# Nanobody design against a NifU family protein

Target, a NifU family protein: MSMNEKISKVLSEKVNPVLASHFGGIKLTKFENGIAYVKMTGECSTCPSAQFIIEDVVKGIVMQEVPEVKDIVLDMSVDEELLDMARKILNKEKR

Starting nanobody, numbered sequentially along the chain: QVKLEESGGGLVQAGGSLRLSCAASERIDGIIPMAWFRQAPGAEREFVAVIWWSVGLTYYADSVKGRFTISRDNAKVTVYLQMNNLKREDTAVYFCAVRVEPASTFASSTFRYWGQGTQVTVSS

Co-folded model of the target and the binder:
Amino acid sequence: MSMNEKISKVLSEKVNPVLASHFGGIKLTKFENGIAYVKMTGECSTCPSAQFIIEDVVKGIVMQEVPEVKDIVLDMSVDEELLDMARKILNKEKR
Amino acid sequence: QVKLEESGGGLVQAGGSLRLSCAASERIDGIIPMAWFRQAPGAEREFVAVIWWSVGLTYYADSVKGRFTISRDNAKVTVYLQMNNLKREDTAVYFCAVRVEPASTFASSTFRYWGQGTQVTVSS
């Protein structure tokens, strides 16, 4: 089983059930140089004030279950389409 | 500084239940989780369960999942461990602990403040 598959399995089986009640889910985007890059998938993308809590949850569980992971980078960014719409709105208002 | 005081331990028959309490001296907000650990004689402290207080998220060691429930009481600044269907292997001193900074695992070394512990003994 690849490291990507191992980390993704931990996210789906151990992390996502914890997050599901309030924050949606999380997926692995890449694993590189001991660092797992992860992104929120769904409604929790709108919960920026919870980032430290989610980060501690994800780090705690993933690094407990997969010792080869040395750090986690969490991407809380919203859907790029929504960001593009917001940028267009802000530019129109400034002009 | 946080002071922690556990209670609720005791002797119980296998299959029985106990509820442990951990009272904290200060309100616990933000990213600080509270956790339960246990230590059998001659063994290292073992992670049992954790709650991220401010959001109520919980996580459990595989050995207790489905049998133990960690919860909180915001009014009393208290965390509980409800232990059901107890087994002889659950016999240990149970400790509550908190950490004050984000950490990389649930290793006991990542937790700064500890209670004195409460004994749980599961017979027969």

All structures and binding effects here are computed, not measured.

## Round 1: Ile31Thr, Tyr59Phe, Phe106Trp

The starting design is the parent. Its Ile31 rests against target Phe52 and Ile53, and its Tyr59 lies on target Val18 and Ile61 while hydrogen-bonding to Glu65. Binder Phe106 covers target Gly60, Ile61 and Gln64, with a backbone hydrogen bond to Gln64.

The model predicts impaired binding for these edits, and the parent stays. The variant has no reliable placement; the lost tyrosine hydroxyl, polar threonine or bulkier tryptophan could each be responsible.

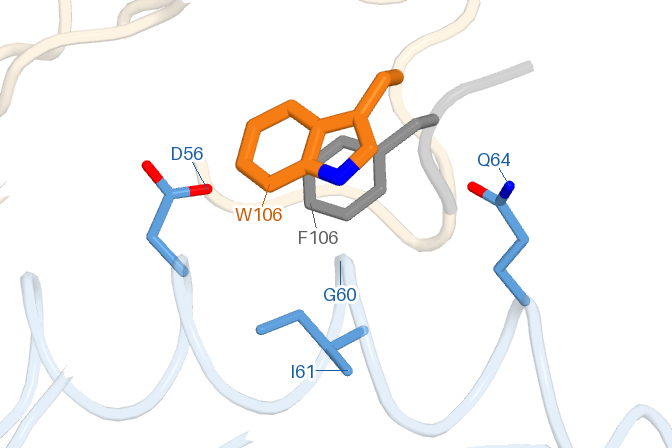
Phe106Trp with target Asp56, Gly60, Ile61 and Gln64, showing the old side chain in gray, the new in orange and the target in blue. Each close-up shows one of several predicted models, with close polar atoms joined by dashes; a bond that most other predictions lack is treated as absent in the text.

## Round 2: Ile31Leu, Ser104Ala, Phe106Lys

Binder Ile31 meets target Phe52 and Ile53, binder Ser104 touches target Met63, and binder Phe106 lies over target Gly60, Ile61 and Gln64.

This form is predicted to grip the target less tightly and is dropped. Its pose is uncertain. A charged lysine plausibly suits the largely nonpolar surface less well than a ring, though that edit is not isolated.

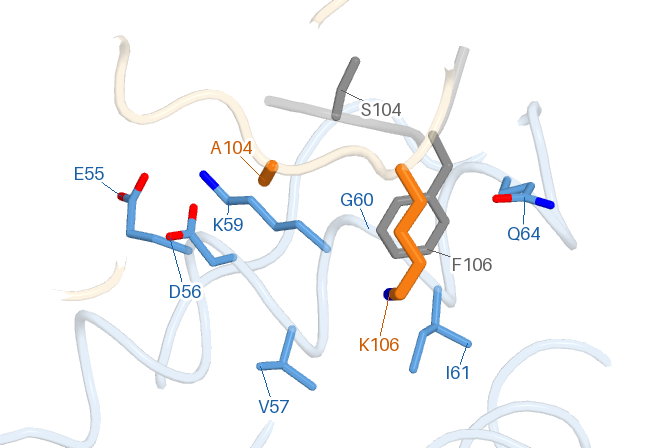
Phe106Lys and Ser104Ala with target Asp56, Gly60, Ile61 and Gln64.

## Round 3: Gly30Asp, Tyr59Lys, Ala103Lys

Binder Gly30 grazes target Ile53, binder Tyr59 contacts target Val18, Ile61 and Glu65, and binder Ala103 makes a backbone hydrogen bond to target Asp56.

The binder ends up with worse predicted binding, so the parent stands. No dependable pose emerges. All the edits add charge, and at position 59 this may cost packing against the target's nonpolar side chains.

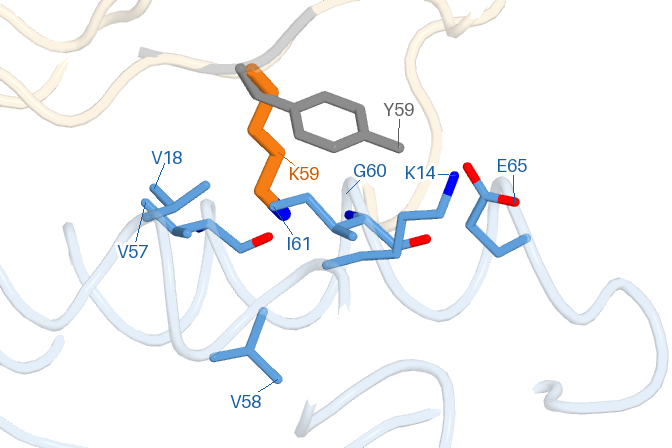
Tyr59Lys laid onto the parent's pose, with target Lys14, Val18, Ile61 and Glu65.

## Round 4: Ile31Val, Val55Ile, Thr105Ser

Binder Ile31 and Val55 both touch target Ile53, and Ile31 also meets target Phe52. Binder Thr105 sits against target Met63 and Gln64.

Against the parent, these edits likely tie on predicted binding and are not kept. Binder Ile55 extends to target His22 and Phe23, and binder Pro102 gains target Asp56. However, Val31 retains only target Ile53 and Ser105 merely brushes target Gly60, while binder Leu57 and Tyr59 lose target Phe23 and Val18, respectively. The gains and losses may cancel.

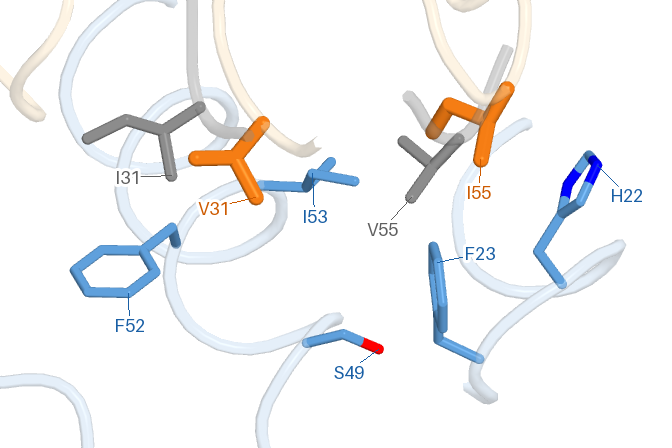
Val55Ile and Ile31Val with target His22, Phe23, Phe52 and Ile53.

## Round 5: Tyr59Leu

Binder Tyr59, in CDR2, lies against target Val18 and Ile61 and hydrogen-bonds to Glu65.

Model output for this edit indicates impaired binding, and the parent remains. The variant cannot be placed with confidence. Leucine is hydrophobic, so the site seems to need something more, perhaps tyrosine's broad ring or its hydroxyl.

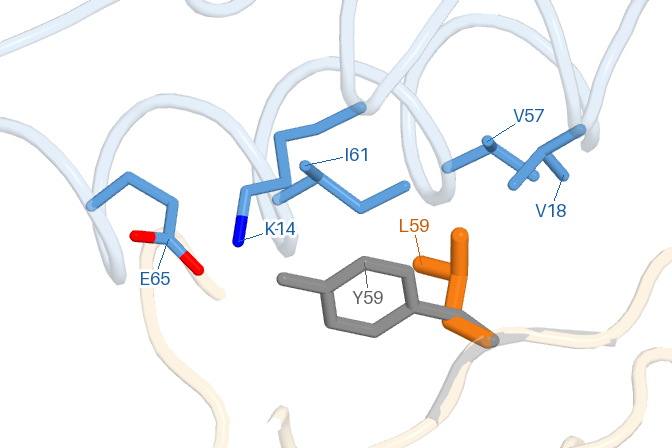
Tyr59Leu laid onto the parent's pose, with target Val18, Ile61 and Glu65.

## Round 6: Gly30Arg, Tyr59Lys, Phe106Tyr

Binder Gly30 lightly contacts target Ile53. The binder's Tyr59 and Phe106 share target Ile61, with Tyr59 also reaching Val18 and Glu65, and Phe106 reaching Gly60 and Gln64.

This form is expected to hold the target less tightly and is discarded. Its pose is unresolved. Losing Tyr59 may be enough to explain that, so little can be said about the other edits.

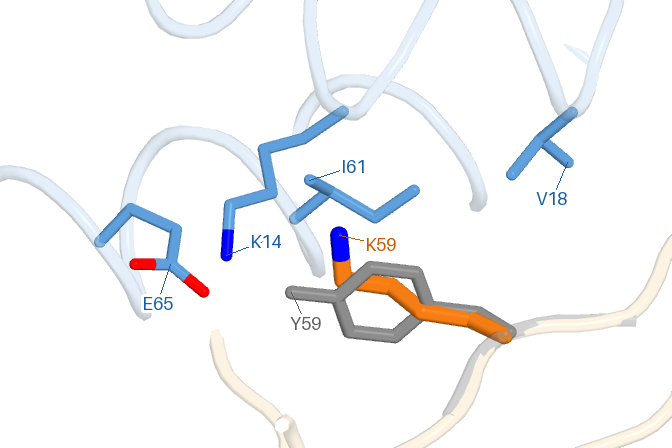
Tyr59Lys laid onto the parent's pose, with target Lys14, Val18, Ile61 and Glu65.

## Round 7: Leu57Asn, Tyr59Ser, Ser104Asn

Binder Leu57 touches target Val18 and Phe23, binder Tyr59 meets target Val18, Ile61 and Glu65, and binder Ser104 adjoins target Met63.

With these edits, the binder is predicted to bind worse, leaving the parent in place. No trustworthy pose results. Small polar side chains at 57 and 59 probably cover the hydrophobic patch around target Val18 poorly.

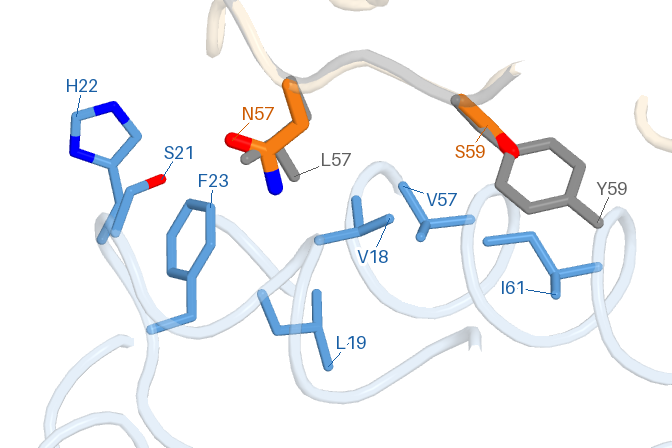
Leu57Asn and Tyr59Ser laid onto the parent's pose, with target Val18, Phe23 and Ile61.

## Round 8: Val55Leu

Binder Val55, in CDR2, rests against target Ile53.

Against the parent, Val55Leu wins by a wide margin on predicted binding and becomes the new parent. Leu55 nestles against target loop residues His22 and Phe23 and forms a backbone hydrogen bond to His22. Binder Ile32 gains target Asp56, while binder Ile31 loses target Phe52 and Ile53, and binder Leu57 loses target Phe23.

Isoleucine also reached this loop in round 4, alongside other edits, but without the hydrogen bond. Leucine branches farther from the backbone, which may allow a better fit.

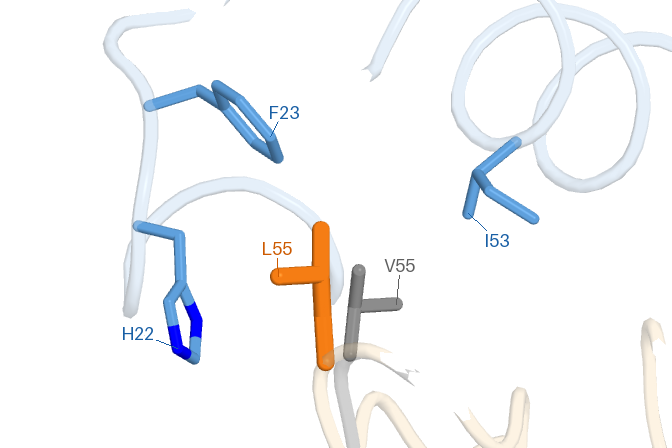
Val55Leu with target His22, Phe23 and Ile53.

## Round 9: Trp52Phe

Binder Trp52, in CDR2, spans target Ile53, Asp56 and Val57 and hydrogen-bonds to Asp56.

The model predicts severely impaired binding, and the parent is retained. The variant finds no convincing pose. Phenylalanine is aromatic but smaller and lacks the indole NH, so it probably sacrifices both packing and the hydrogen bond.

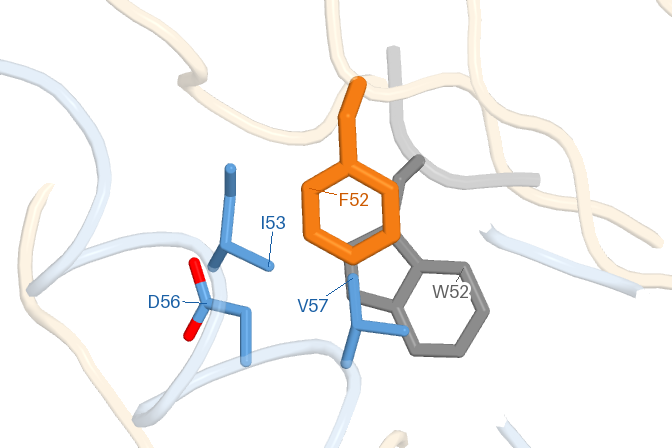
Trp52Phe with target Ile53, Asp56 and Val57.

## Round 10: Ile32Leu, Ser54Arg, Thr105Ser

Binder Ile32 contacts target Phe52 and Asp56. Binder Ser54 and Thr105 only skim target Ile53 and Gly60, respectively.

This form is predicted to grip the target more tightly, and all its edits carry forward. Leu32 keeps target Phe52, Arg54 leans on target Ile53, and Ser105 meets target Gln64. Binder Phe106 regains its backbone hydrogen bond to target Gln64. Arginine's long aliphatic stem and a better-seated CDR3 could both help, but their effects cannot be separated.

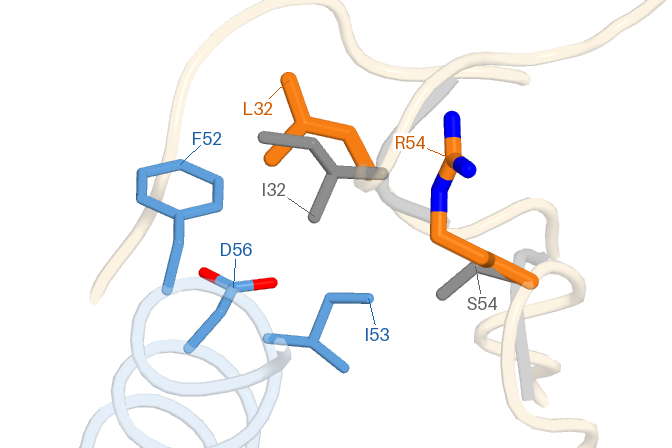
Ile32Leu and Ser54Arg with target Phe52, Ile53 and Asp56.

## Round 11: Leu55Ser, Ser105Thr, Ala107Gly

In this parent, Leu55 touches target His22 and Ile53. Binder Ser105 contacts target Gln64, which binder Ala107 just brushes.

The binder ends up with much worse predicted binding, and the edits are dropped. The pose is indeterminate. Serine probably cannot fill leucine's space beside the target loop, although the CDR3 edits may contribute.

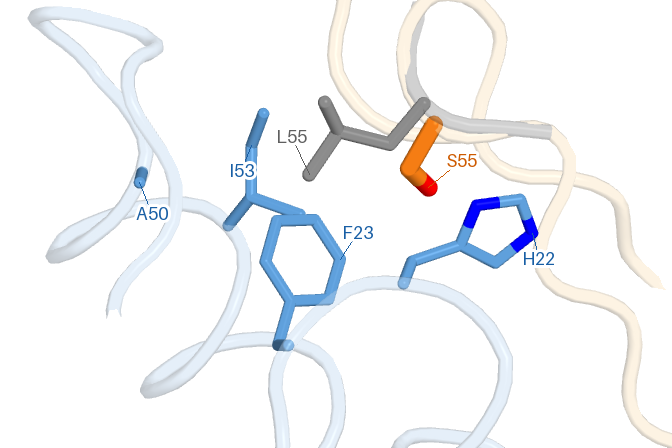
Leu55Ser with target His22, Phe23, Ala50 and Ile53.

## Round 12: Leu57Phe, Arg99His, Pro102Leu

Binder Leu57 lies against target Val18 and His22, binder Arg99 forms a salt bridge with target Asp56, and binder Pro102 touches target Phe52.

Against the parent, this set loses heavily on predicted binding and is not kept. Phe57 adds target Leu19, Ile53 and Val57, and Leu102 adds target Asp56, but His99 makes no stable contact. Binder Tyr59 trades target Val18 for Lys14, and binder Ser105 gains target Met63. The extra packing apparently fails to offset the lost salt bridge or the shift at Tyr59.

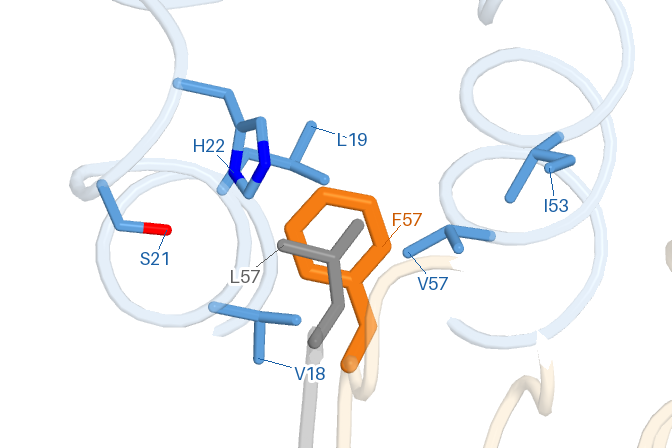
Leu57Phe with target Val18, Leu19, His22, Ile53 and Val57.

## Round 13: Tyr59Ile, Pro102Leu, Ala107Pro

Binder Tyr59 covers target Val18 and Ile61, binder Pro102 meets target Phe52, and binder Ala107 grazes target Gln64.

Model output points to greatly impaired binding, so the parent stays. No pose can be trusted. Isoleucine may share leucine's shortcomings at 59, and removing one proline while adding another could reshape CDR3.

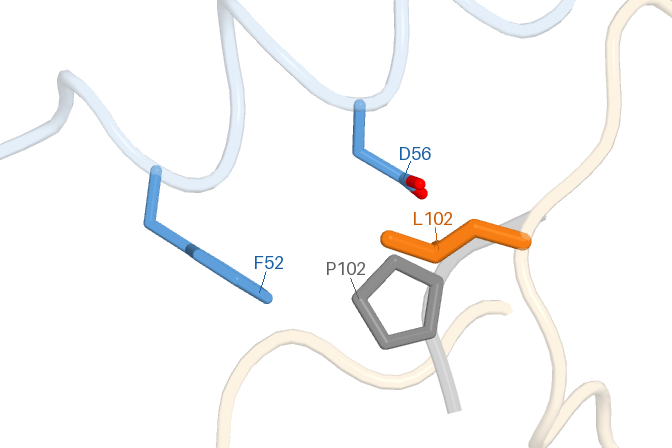
Pro102Leu laid onto the parent's pose, with target Phe52 and Asp56.

## Round 14: Ile31Thr, Trp52Val, Thr58Met, Ala107Tyr

Here binder Ile31 touches target Phe52 and Ile53, and binder Trp52 lies on target Ile53 and Val57 while hydrogen-bonding to Asp56. Binder Thr58 and Ala107 skim target Val18 and Gln64, respectively.

This form is predicted to grip far less tightly and is set aside. Its placement is unreliable. Losing Trp52 is the likeliest cause, since even phenylalanine could not substitute.

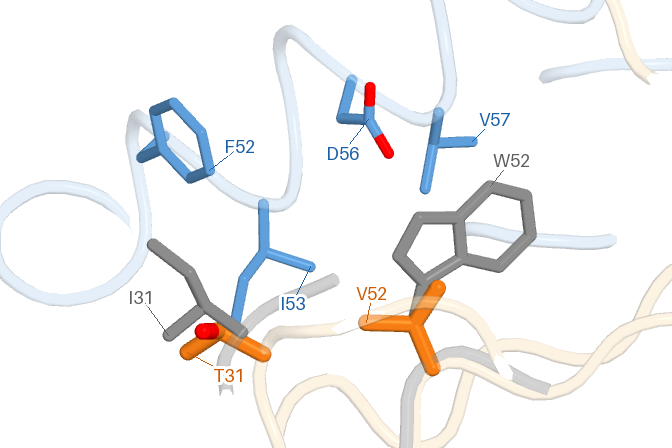
Trp52Val and Ile31Thr laid onto the parent's pose, with target Phe52, Ile53, Asp56 and Val57.

## Round 15: Tyr59Leu, Ser104Thr, Phe106Gly, Ala107Arg

Binder Tyr59 contacts target Val18 and Ile61, and binder Phe106 covers target Gly60, Ile61 and Gln64. Binder Ser104 touches target Met63 and, like Phe106, makes a backbone hydrogen bond to target Gln64, which binder Ala107 lightly meets.

The binder is expected to end up binding much worse, and the parent stands. The model settles on no firm pose. Removing both rings probably leaves target Ile61 poorly covered.

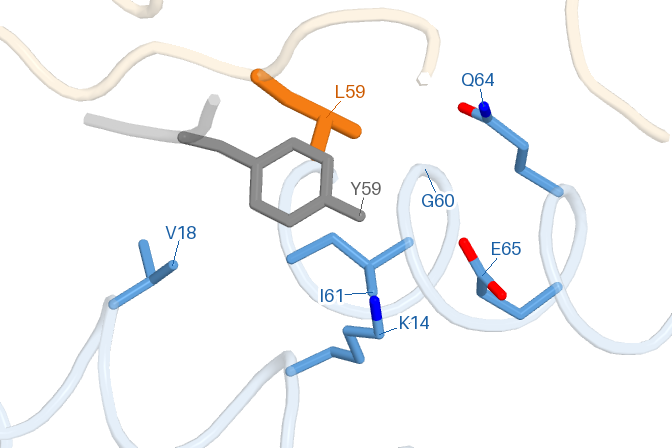
Tyr59Leu with target Val18, Ile61 and Glu65.

## Round 16: Tyr59Asp, Ser105Val, Phe106Ile

Binder Tyr59 rests on target Val18 and Ile61, binder Ser105 on target Gln64, and binder Phe106 on target Gly60, Ile61 and Gln64.

Against the parent, these edits lose badly on predicted binding and are discarded. The pose is again uncertain. Both rings are gone, and aspartate would bring negative charge to a nonpolar patch near target Glu65.

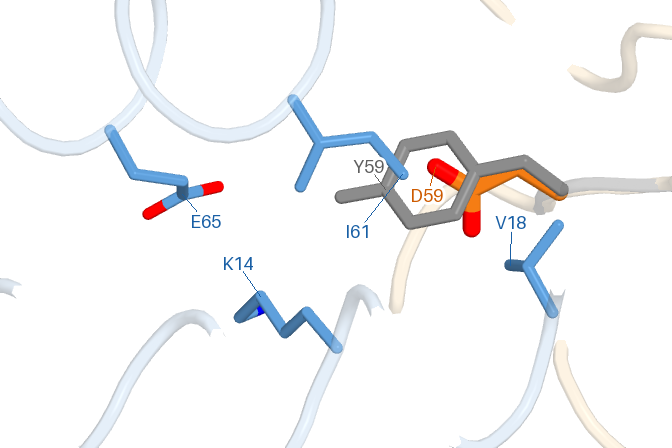
Tyr59Asp laid onto the parent's pose, with target Lys14, Val18, Ile61 and Glu65.

## Round 17: Ile31Leu, Pro33Ala, Pro102Lys, Ala107His

Binder Ile31 and Pro102 both contact target Phe52, and Ile31 also meets target Ile53. Binder Pro33 and Ala107 brush target Asp56 and Gln64, respectively.

The model predicts improved binding, and all these edits are kept. Lys102 lies along target Phe52 and Asp56 and forms a salt bridge with target Glu55, despite the like charge of target Lys59 nearby. Leu31 and Ala33 have no lasting contacts, and His107 still only grazes target Gln64.

Elsewhere, binder Leu32 gains target Ile53 and Asp56, binder Arg54 hydrogen-bonds to the backbone of target Ser49, and binder Phe106 loses its packing against target Gln64. The new salt bridge is a plausible contributor, but no edit is isolated.

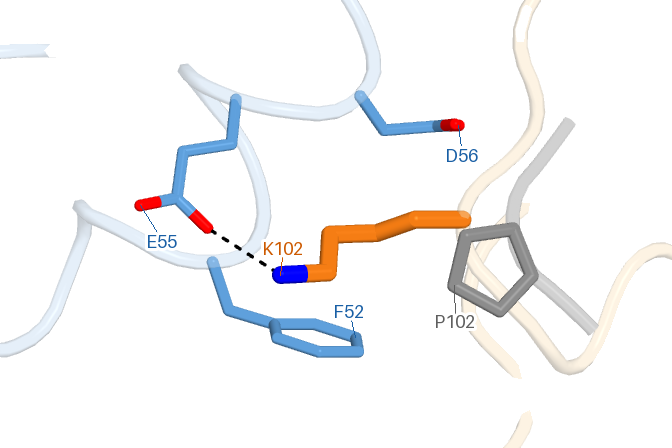
Pro102Lys with target Phe52, Glu55 and Asp56.

## The resulting design

The best design overall combines the edits from rounds 8, 10 and 17. It has a confidently modelled interface and is predicted to bind far better than the start.

Final sequence: QVKLEESGGGLVQAGGSLRLSCAASERIDGLLAMAWFRQAPGAEREFVAVIWWRLGLTYYADSVKGRFTISRDNAKVTVYLQMNNLKREDTAVYFCAVRVEKASSFHSSTFRYWGQGTQVTVSS

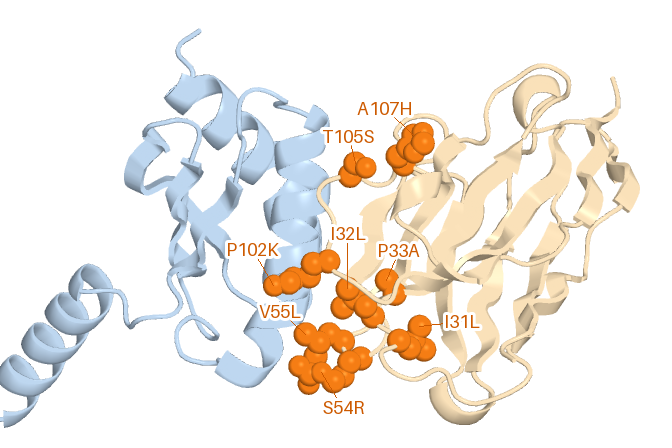
The whole final complex, with the target in pale blue, the binder in pale orange and side chains that differ from the start as orange spheres.

## What this target wants from a binder

The predictions most clearly favor three CDR2 residues, each supported by a single edit. Binder Trp52 supplies a large ring and a hydrogen bond to target Asp56, Leu55 fits against the target's His22 and Phe23 loop, and Tyr59 covers target Val18 and Ile61. Binder Leu32, Leu57 and Phe106 extend the hydrophobic contact, though none was edited alone.

The favored design also pairs opposite charges: binder Arg99 with target Asp56, binder Lys102 with target Glu55, and the unedited binder Asp62 with target Lys14. Binder Arg54 reaches the backbone of target Ser49, while binder Ala103, Ser104 and Phe106 anchor CDR3 through backbone hydrogen bonds to target Asp56 and Gln64.

The predictions argue against replacing binder Trp52 or Tyr59 and, less directly, against losing Phe106 or Arg99 or putting small polar residues at 55 and 57. They favor added packing that leaves these anchors intact.